# Designing a minibinder against ClpS

The target is the bacterial Clp protease adaptor ClpS.

Target sequence: MSTDVPFLPFEQGDPSHDEVVEIALPTRVVLYNDDWHTFDEVIEQIIRATSCSYDHAEACTYEVHHHGKSIVFEGDMGDCLRVSSVLEEISLHTQLEC

Starting binder sequence: SEEEMEETLEMALRLARRILRKFERARREGNKKKVRRYKAQARSFLKIVRKVFAGVENPVLDEVIATLERIINA

Predicted structure:
């Protein structure tokens, strides 16, 4: 099992062909505020999506409430797609960004 | 790995199709705020897809791009 799309870092690992490019752009999942969900619902869903600590999910939830949005996860595209999908199961609004 | 790339593209397609469905509903309902929101989501998503899969030839990738462009250009 490997973690790789044919990708590689700038210098580490096995930078064989065109794989080096993909590590230049970490992807982020941004969660936006809405008027349908309680704090507890958002916190629980962030934990389910990201496997983060309660404290992190709570901080993200307060940030969404106070600033309208929060970056709740950062990683490769596949992981971000999984996180976004779980968040959107309960109709939370997300956006993938680089 | 090629297996991980294919899995990622399949997930991308599922998300793109979900956005399209929500976009179409928002349009039918006349919800201009949501229409703008889904177009913005699709544009950001397409930008990432094009960067991550630059140079890749794959029919699922083509379908992801077409789905997102359908939202953006509607």
């Amino acid at each position: 099992m490997s973690t790789d799309v044919p990708f590689l870092p700038f210098e580490q690992g096995d930078p064989s062909h065109d794989e080096v490019v993909e590590i230049a752009l970490p992807t982020r999942v941004v969660l936006y505020n809405d008027d349908w969900h309680t704090f507890d619902e958002v916190i629980e869903q962030i934990i389910r999506a990201t496997s983060c600590s309660y404290d992190h999910a709570e901080a993200c939830t307060y940030e969404v409430h106070h600033h309208g949005k929060s970056i709740v996860f950062e990683g490769d595209m596949g992981d971000c797609l999984r996180v976004s999908s779980v968040l959107e199961e309960i109709s939370l609004h997300t956006q993938l960004e680089c | 790995s090629e297996e991980e790339m294919e899995e990622t593209l399949e997930m991308a397609l599922r998300l793109a199709r979900r956005i399209l469905r929500k976009f179409e509903r928002a349009r039918r309902e006349g919800n201009k705020k949501k229409v703008r929101r889904y177009k913005a989501q699709a544009r950001s998503f397409l930008k990432i897809v094009r960067k991550v899969f630059a140079g890749v030839e794959n029919p699922v990738l083509d379908e992801v791009i077409a789905t997102l462009e359908r939202i953006i250009n509607a």

All structures and binding outcomes described here are computed predictions rather than measurements.

## Helix 1 and its surroundings

The first variant changes the starting design, its parent, by Glu4Met in helix 1. Glu4 has no lasting contact with the target. The change is predicted to be about neutral for binding. Methionine finds no partner either, which probably explains why removing the charge matters so little.

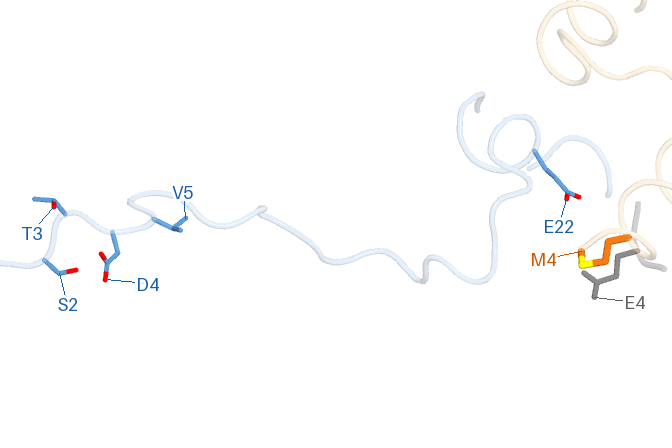
Glu4Met near target Asp4, Val5 and Glu22, with the old side chain gray, the new one orange and target residues blue. Only one of the repeated predictions is pictured each time, with dashes for its possible hydrogen bonds; the discussion ignores those that don't recur across predictions.

Arg18Tyr in helix 1 is paired with Val49Ile in helix 2. Arg18 grazes target Ser85, Glu88 and Glu89, and Val49 grazes target Met77. With both in place, the binder is predicted to underperform the parent. The new side chains make only faint contact, while binder Leu15 loses its packing against target Leu81, and binder Phe45 and Phe53 lose theirs against Met77. Added bulk may disturb the hydrophobic fit, though either change could be responsible.

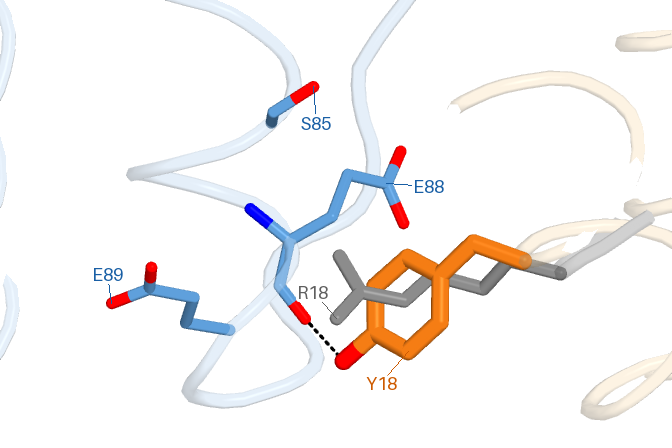
Arg18Tyr with target Ser85, Glu88 and Glu89.

Glu4Arg comes with Met11Gln. Glu4 is free of the target, whereas Met11, also in helix 1, lies against target Gly78, Leu81 and Arg82. Predicted affinity declines from that of the parent. Arg4 remains unengaged, Gln11 keeps only Leu81, and binder Tyr38 loses contact with target His93. A polar amide plausibly covers this patch less well than methionine, although that change is not tested alone.

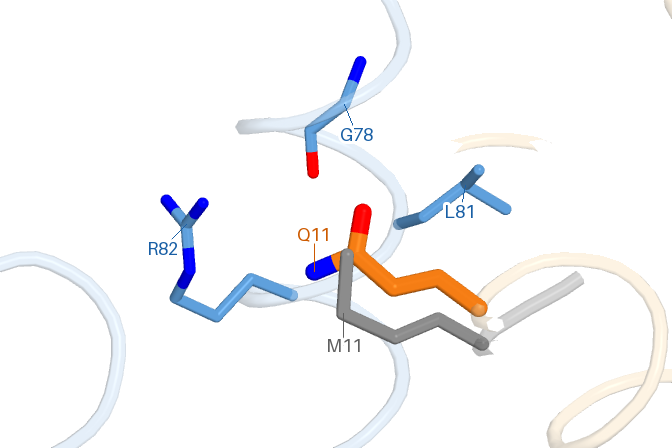
Met11Gln with target Gly78, Leu81 and Arg82.

Met11Tyr replaces the same methionine, together with Arg37Ile in helix 2, where arginine brushes target His93. Given these changes, binding is expected to diminish. Ile37 still only brushes His93, and Tyr11 reaches Leu81 and Arg82 but not Gly78. The binder shifts: its Thr8 moves from target Met77 to Gly78, its Leu15 moves from Leu81 to Glu88, and its Ser44 loses a hydrogen bond to the backbone of target Leu96. A rigid ring may fit poorly where flexible methionine lay.

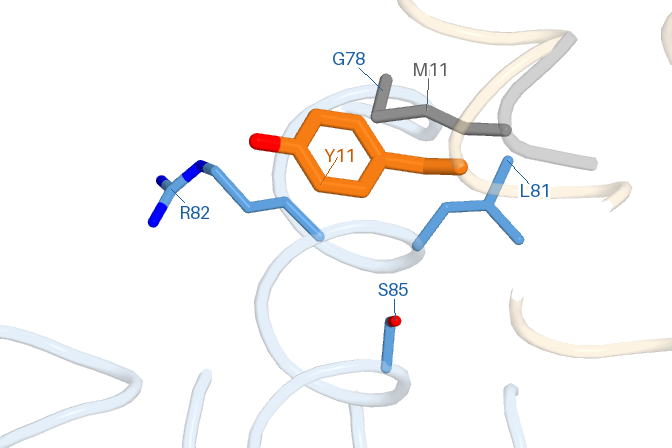
Met11Tyr with target Gly78, Leu81, Arg82 and Ser85.

## The two helices and the target's helix and strand

Met11Asn, Leu15Gln and Ser44His are made together. Met11 and Leu15 both rest on target Leu81, while Ser44, in helix 2, lies against target Gln95 and hydrogen-bonds to the Leu96 backbone. The predicted outcome is a greatly destabilized complex. No reliable binding arrangement emerges, so the new contacts are unknown. Making the cover over Leu81 polar and crowding the strand could both contribute.

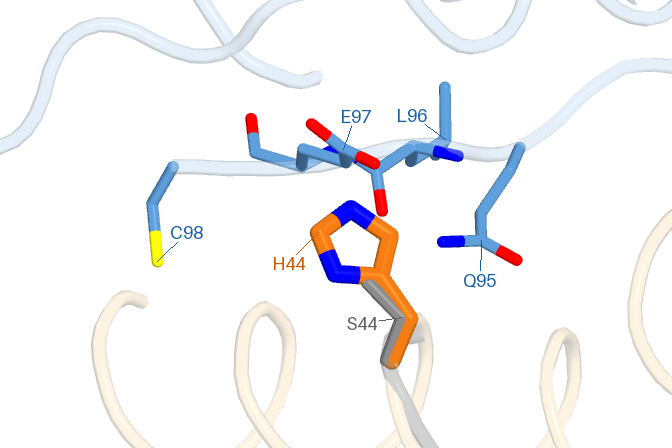
Ser44His, laid onto the parent's pose, with target Gln95, Leu96, Glu97 and Cys98.

Glu2Leu, Glu4Leu and Thr8Asp all fall near the start of helix 1. Neither glutamate holds the target, but Thr8 sits against target Met77. The modelled effect on binding is strongly detrimental, and the binder cannot be placed with confidence. Putting a carboxylate beside a hydrophobic methionine is a likely cost, though the leucines may share the blame.

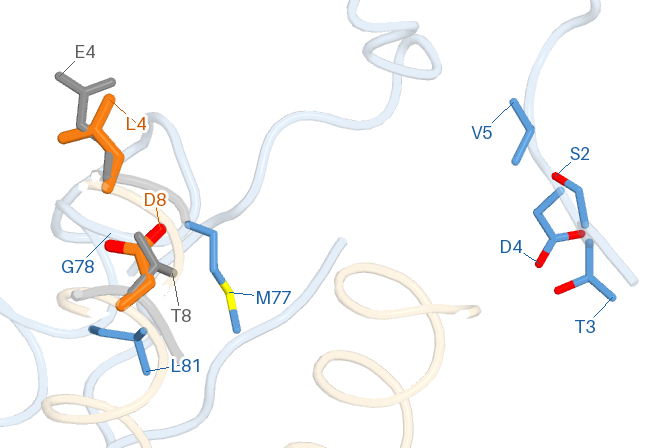
Thr8Asp and Glu4Leu with target residues including Val5, Met77, Gly78 and Leu81.

The next variant combines Glu7Tyr and Lys22Phe in helix 1 with Ala40Leu in helix 2. Glu7 has no steady partner, Lys22 forms a salt bridge with target Glu88, and Ala40 just reaches target Gln95. The combination is predicted to be highly unfavorable for binding, and its position on the target is uncertain. Phenylalanine cannot pair with a carboxylate, but the other bulky replacements could matter as much.

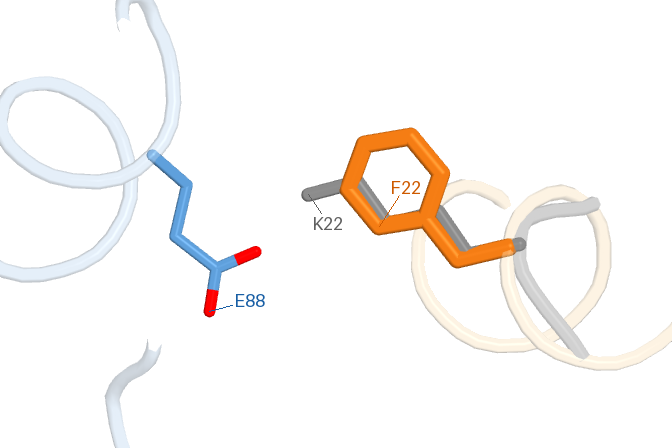
Lys22Phe, laid onto the parent's pose, with target Glu88.

Leu20Lys accompanies Arg37Gln. Leu20, in helix 1, makes no stable target contact, and Arg37 skims target His93. With these in place, the binder is expected to bind less well than the parent. Lys20 is likewise unengaged and Gln37 still skims His93, so the contacts do not explain the decline.

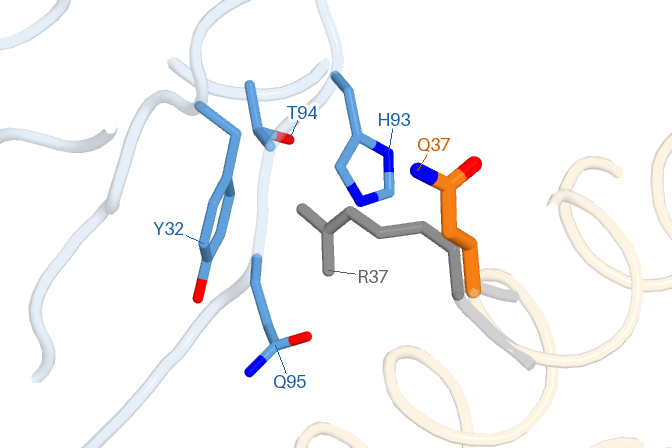
Arg37Gln with target Tyr32, His93, Thr94 and Gln95.

## The surface around target Leu81 and Met77

Leu15Lys is now combined with Arg37Gln. Leu15 rests on target Leu81, and Arg37 lies at the fringe of target His93. Predicted affinity improves over the parent, and this variant becomes the new parent. Lys15 keeps the Leu81 contact while adding a hydrogen bond to target Ser84 and a salt bridge to Glu88. Gln37 has no steady partner, and binder Lys22, Tyr38 and Phe45 lose their contacts with target Glu88, His93 and Leu96, respectively. Lysine's hydrocarbon stem and charged tip seem suited to this boundary between nonpolar and polar surface, though a contribution from Gln37 cannot be excluded.

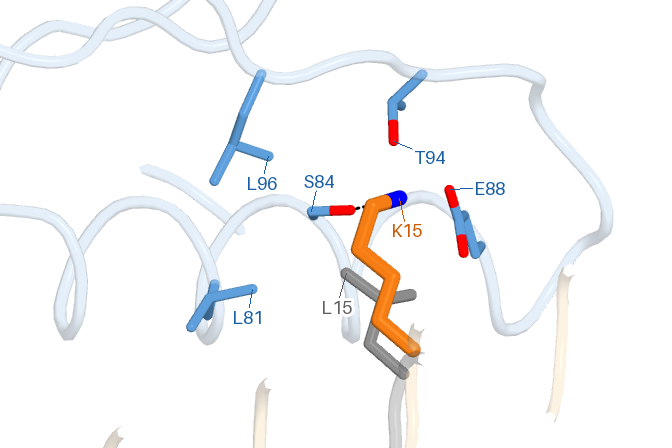
Leu15Lys with target Leu81, Ser84, Glu88, Thr94 and Leu96.

Ala12Ser, Val49Leu and Lys51Asp alter residues that lightly touch target Leu81, Met77 and Leu25, respectively. Given all three, expected binding is essentially unaltered, and the parent stays. Leu49 settles against Met77 and binder Phe45 regains target Leu96, while Ser12 and Asp51 remain marginal. These positions may be tolerant, or small gains and losses may cancel.

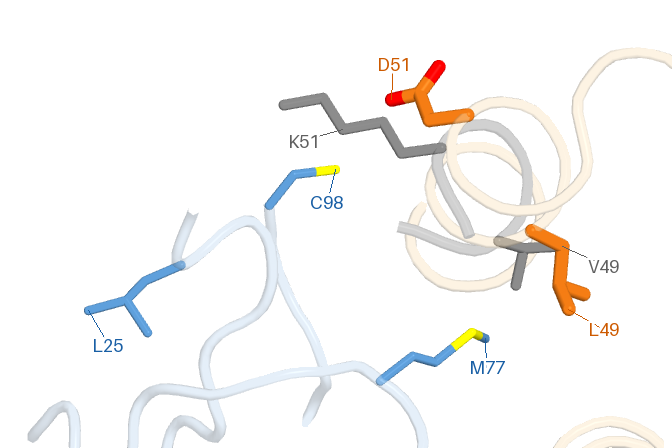
Lys51Asp and Val49Leu with target Leu25, Met77 and Cys98.

Lys15Tyr, made alone, replaces the lysine that engages target Leu81, Ser84 and Glu88. It is predicted to stabilize the complex and is carried forward. Tyr15 lies against both Leu81 and target Leu96 and hydrogen-bonds to the Leu96 backbone. Binder Lys22 recovers its salt bridge with Glu88, and binder Val49 closes on target Met77. Tyrosine probably extends the same principle as lysine, a nonpolar body with a polar tip, while covering more hydrophobic surface.

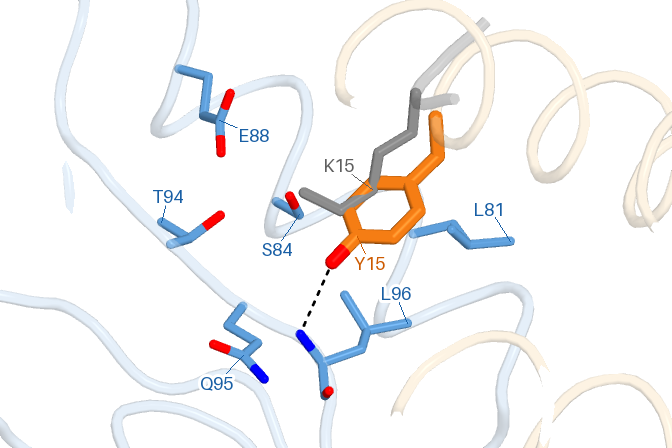
Lys15Tyr with target Leu81, Ser84, Glu88, Thr94, Gln95 and Leu96.

Glu7Ala, Tyr15Ile and Ile48Trp follow. In this parent, Glu7 forms a salt bridge with target Arg82, Tyr15 spans target Leu81 and Leu96, and Ile48, in helix 2, contacts target Met77, Leu96, Glu97 and Cys98. The computed effect on binding is severely detrimental, with no dependable placement of the binder. Tryptophan may be too large for its site, but the loss of the salt bridge and of the tyrosine cannot be separated from it.

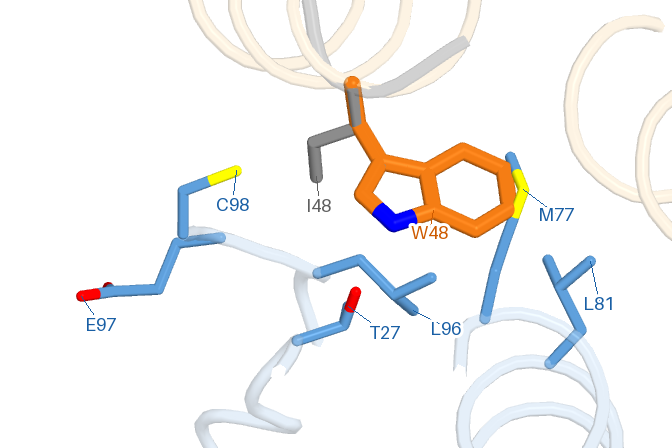
Ile48Trp, laid onto the parent's pose, with target residues including Met77, Leu96, Glu97 and Cys98.

## Helix 2 and the target's C-terminal segment

Tyr38Phe removes the hydroxyl from a helix 2 ring that only grazes target His93. It is predicted to be roughly neutral for binding and is not kept. Phe38 sits more fully against His93, but neither the hydroxyl nor this closer contact appears to count for much.

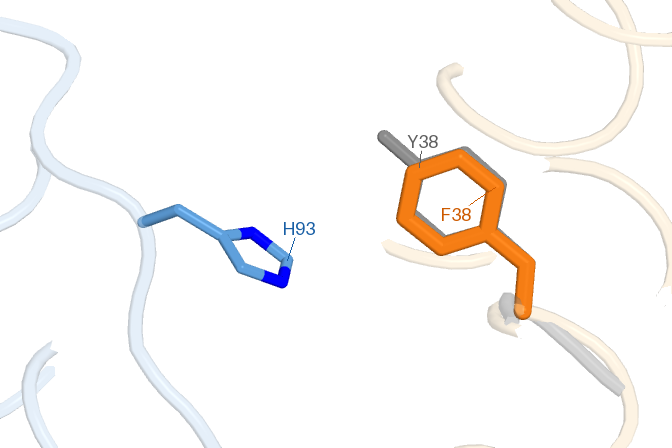
Tyr38Phe with target His93.

Gln41Ser is paired with Val52Thr, both in helix 2. Gln41 hydrogen-bonds to the backbone of target Thr94 and lies along Gln95, while Val52 meets target Met77. The resulting binder is predicted to perform about as well as the parent, which is retained. Ser41 keeps Gln95 but loses the backbone bond, and Thr52, similar in shape to valine, keeps Met77. A new hydrogen bond from binder Lys22 to target His93 may offset the loss.

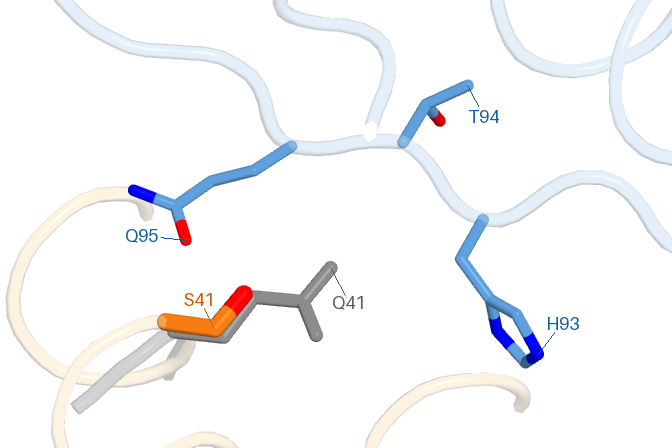
Gln41Ser with target His93, Thr94 and Gln95.

Thr8Leu, Tyr15Phe and Ser44Val each remove a hydroxyl. Thr8 contacts target Met77, and both Tyr15 and Ser44 hydrogen-bond to the backbone of target Leu96. Predicted affinity falls below the parent's. Leu8 keeps Met77, Phe15 contacts target Leu81, Gln95 and Leu96, and Val44 meets Glu97, but both backbone bonds disappear. Binder Met11 also loses target Gly78, and Val49 loses Met77. The pattern suggests that nonpolar contact cannot make up for leaving the strand's backbone without polar partners, although no change is isolated.

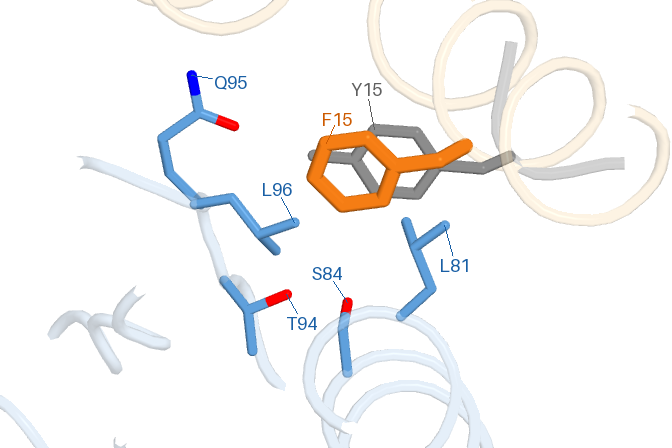
Tyr15Phe with target Leu81, Ser84, Thr94, Gln95 and Leu96.

Arg18Asn, Ile48Ala and Lys51Ala all shorten side chains. Here Arg18 forms a salt bridge with target Glu88, Ile48 contacts target Met77 and the stretch from Leu96 to Cys98, and Lys51 brushes Cys98. Given these changes, binding is expected to improve, and all three enter the parent. Asn18 has no steady contact and the alanines touch only lightly, while binder Gln41 gains a hydrogen bond to Glu88 and contact with target His93. Less bulk may let helix 2 seat better, but the contacts explain the gain only partly, and no single change can be credited.

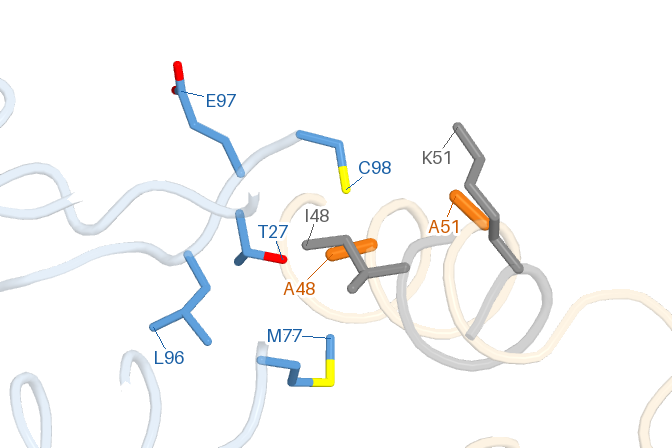
Ile48Ala and Lys51Ala with target Thr27, Met77, Leu96, Glu97 and Cys98.

Phe45Met replaces a helix 2 ring that lies over target Met77, Leu81 and Leu96. It is predicted to leave the stability of the complex about the same and is not adopted. Met45 only grazes the leucines, but binder Tyr15 gains contact with target Ser84 and a hydrogen bond to Glu88, which may compensate.

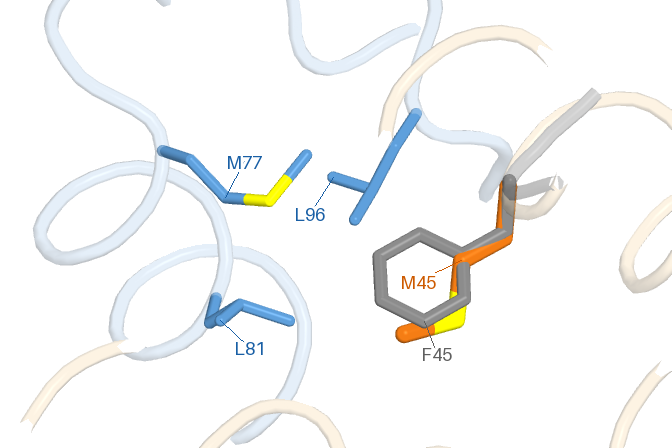
Phe45Met with target Met77, Leu81 and Leu96.

Phe53Met changes a helix 2 residue that by now only brushes target Met77. Its modelled effect on binding is about neutral, so the parent stands. Met53 has no lasting target contact, suggesting that this position is peripheral.

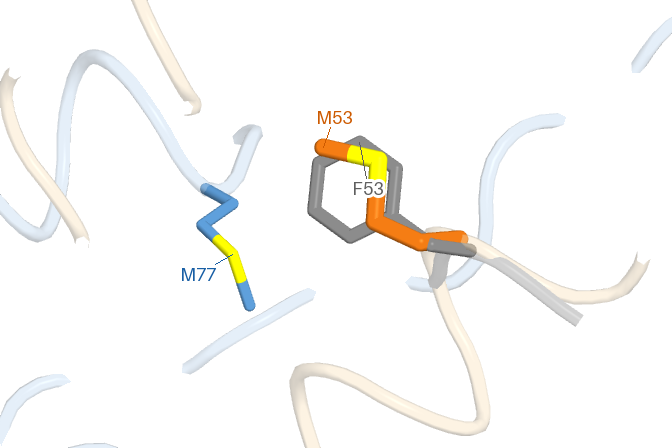
Phe53Met with target Met77.

## What ClpS asks of a binder

The best design overall is the variant that introduces Arg18Asn, Ile48Ala and Lys51Ala, and it also inherits Leu15Tyr and Arg37Gln. It is predicted to bind far better than the starting design, through a confidently modelled interface.

Final binder sequence: SEEEMEETLEMALRYARNILRKFERARREGNKKKVRQYKAQARSFLKAVRAVFAGVENPVLDEVIATLERIINA

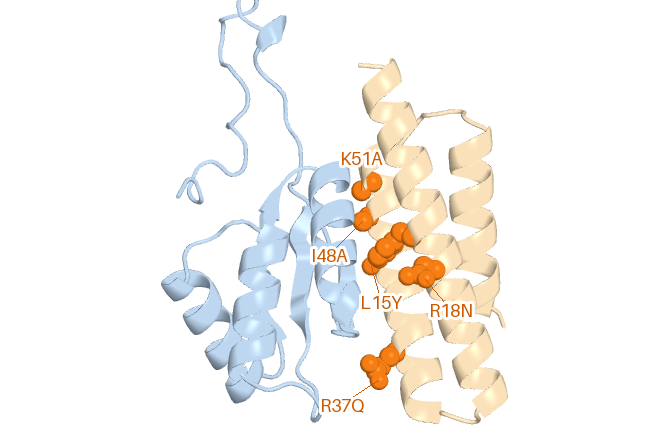
The final complex, with the target pale blue, the binder pale orange and side chains that differ from the start as orange spheres.

The predictions favor nonpolar cover over target Met77, Leu81 and Leu96, supplied by binder Thr8, Met11, Tyr15, Phe45, Val49 and Val52. Methionine is the preferred choice at position 11, since every variant replacing it fares worse, albeit always with other changes. Position 15 favors a nonpolar body with a polar tip, and tyrosine over lysine is the only gain traced to a single change. Its bond to the Leu96 backbone is absent from the final model, however, so that bond may not be essential. Position 45 accepts either phenylalanine or methionine.

Along the target's strand, the predictions favor compact hydrogen-bonding side chains: binder Ser44 bonds to the Leu96 backbone, and Gln41 to the Thr94 backbone, although a variant with serine at 41 holds up. Target Glu88 is met by binder Gln41 and Lys22, and His93 by Gln41 and Gln37. Short side chains at binder positions 18, 48 and 51 are favored as a set, whereas positions 4, 38 and 53 tolerate the single changes tried.

The features to avoid are inferred from combined changes: a negative charge at binder position 8 beside target Met77, an amide or aromatic ring at 11, large additions of bulk at 44 or 48, and the joint loss of the hydroxyls that face the target's Leu96 backbone.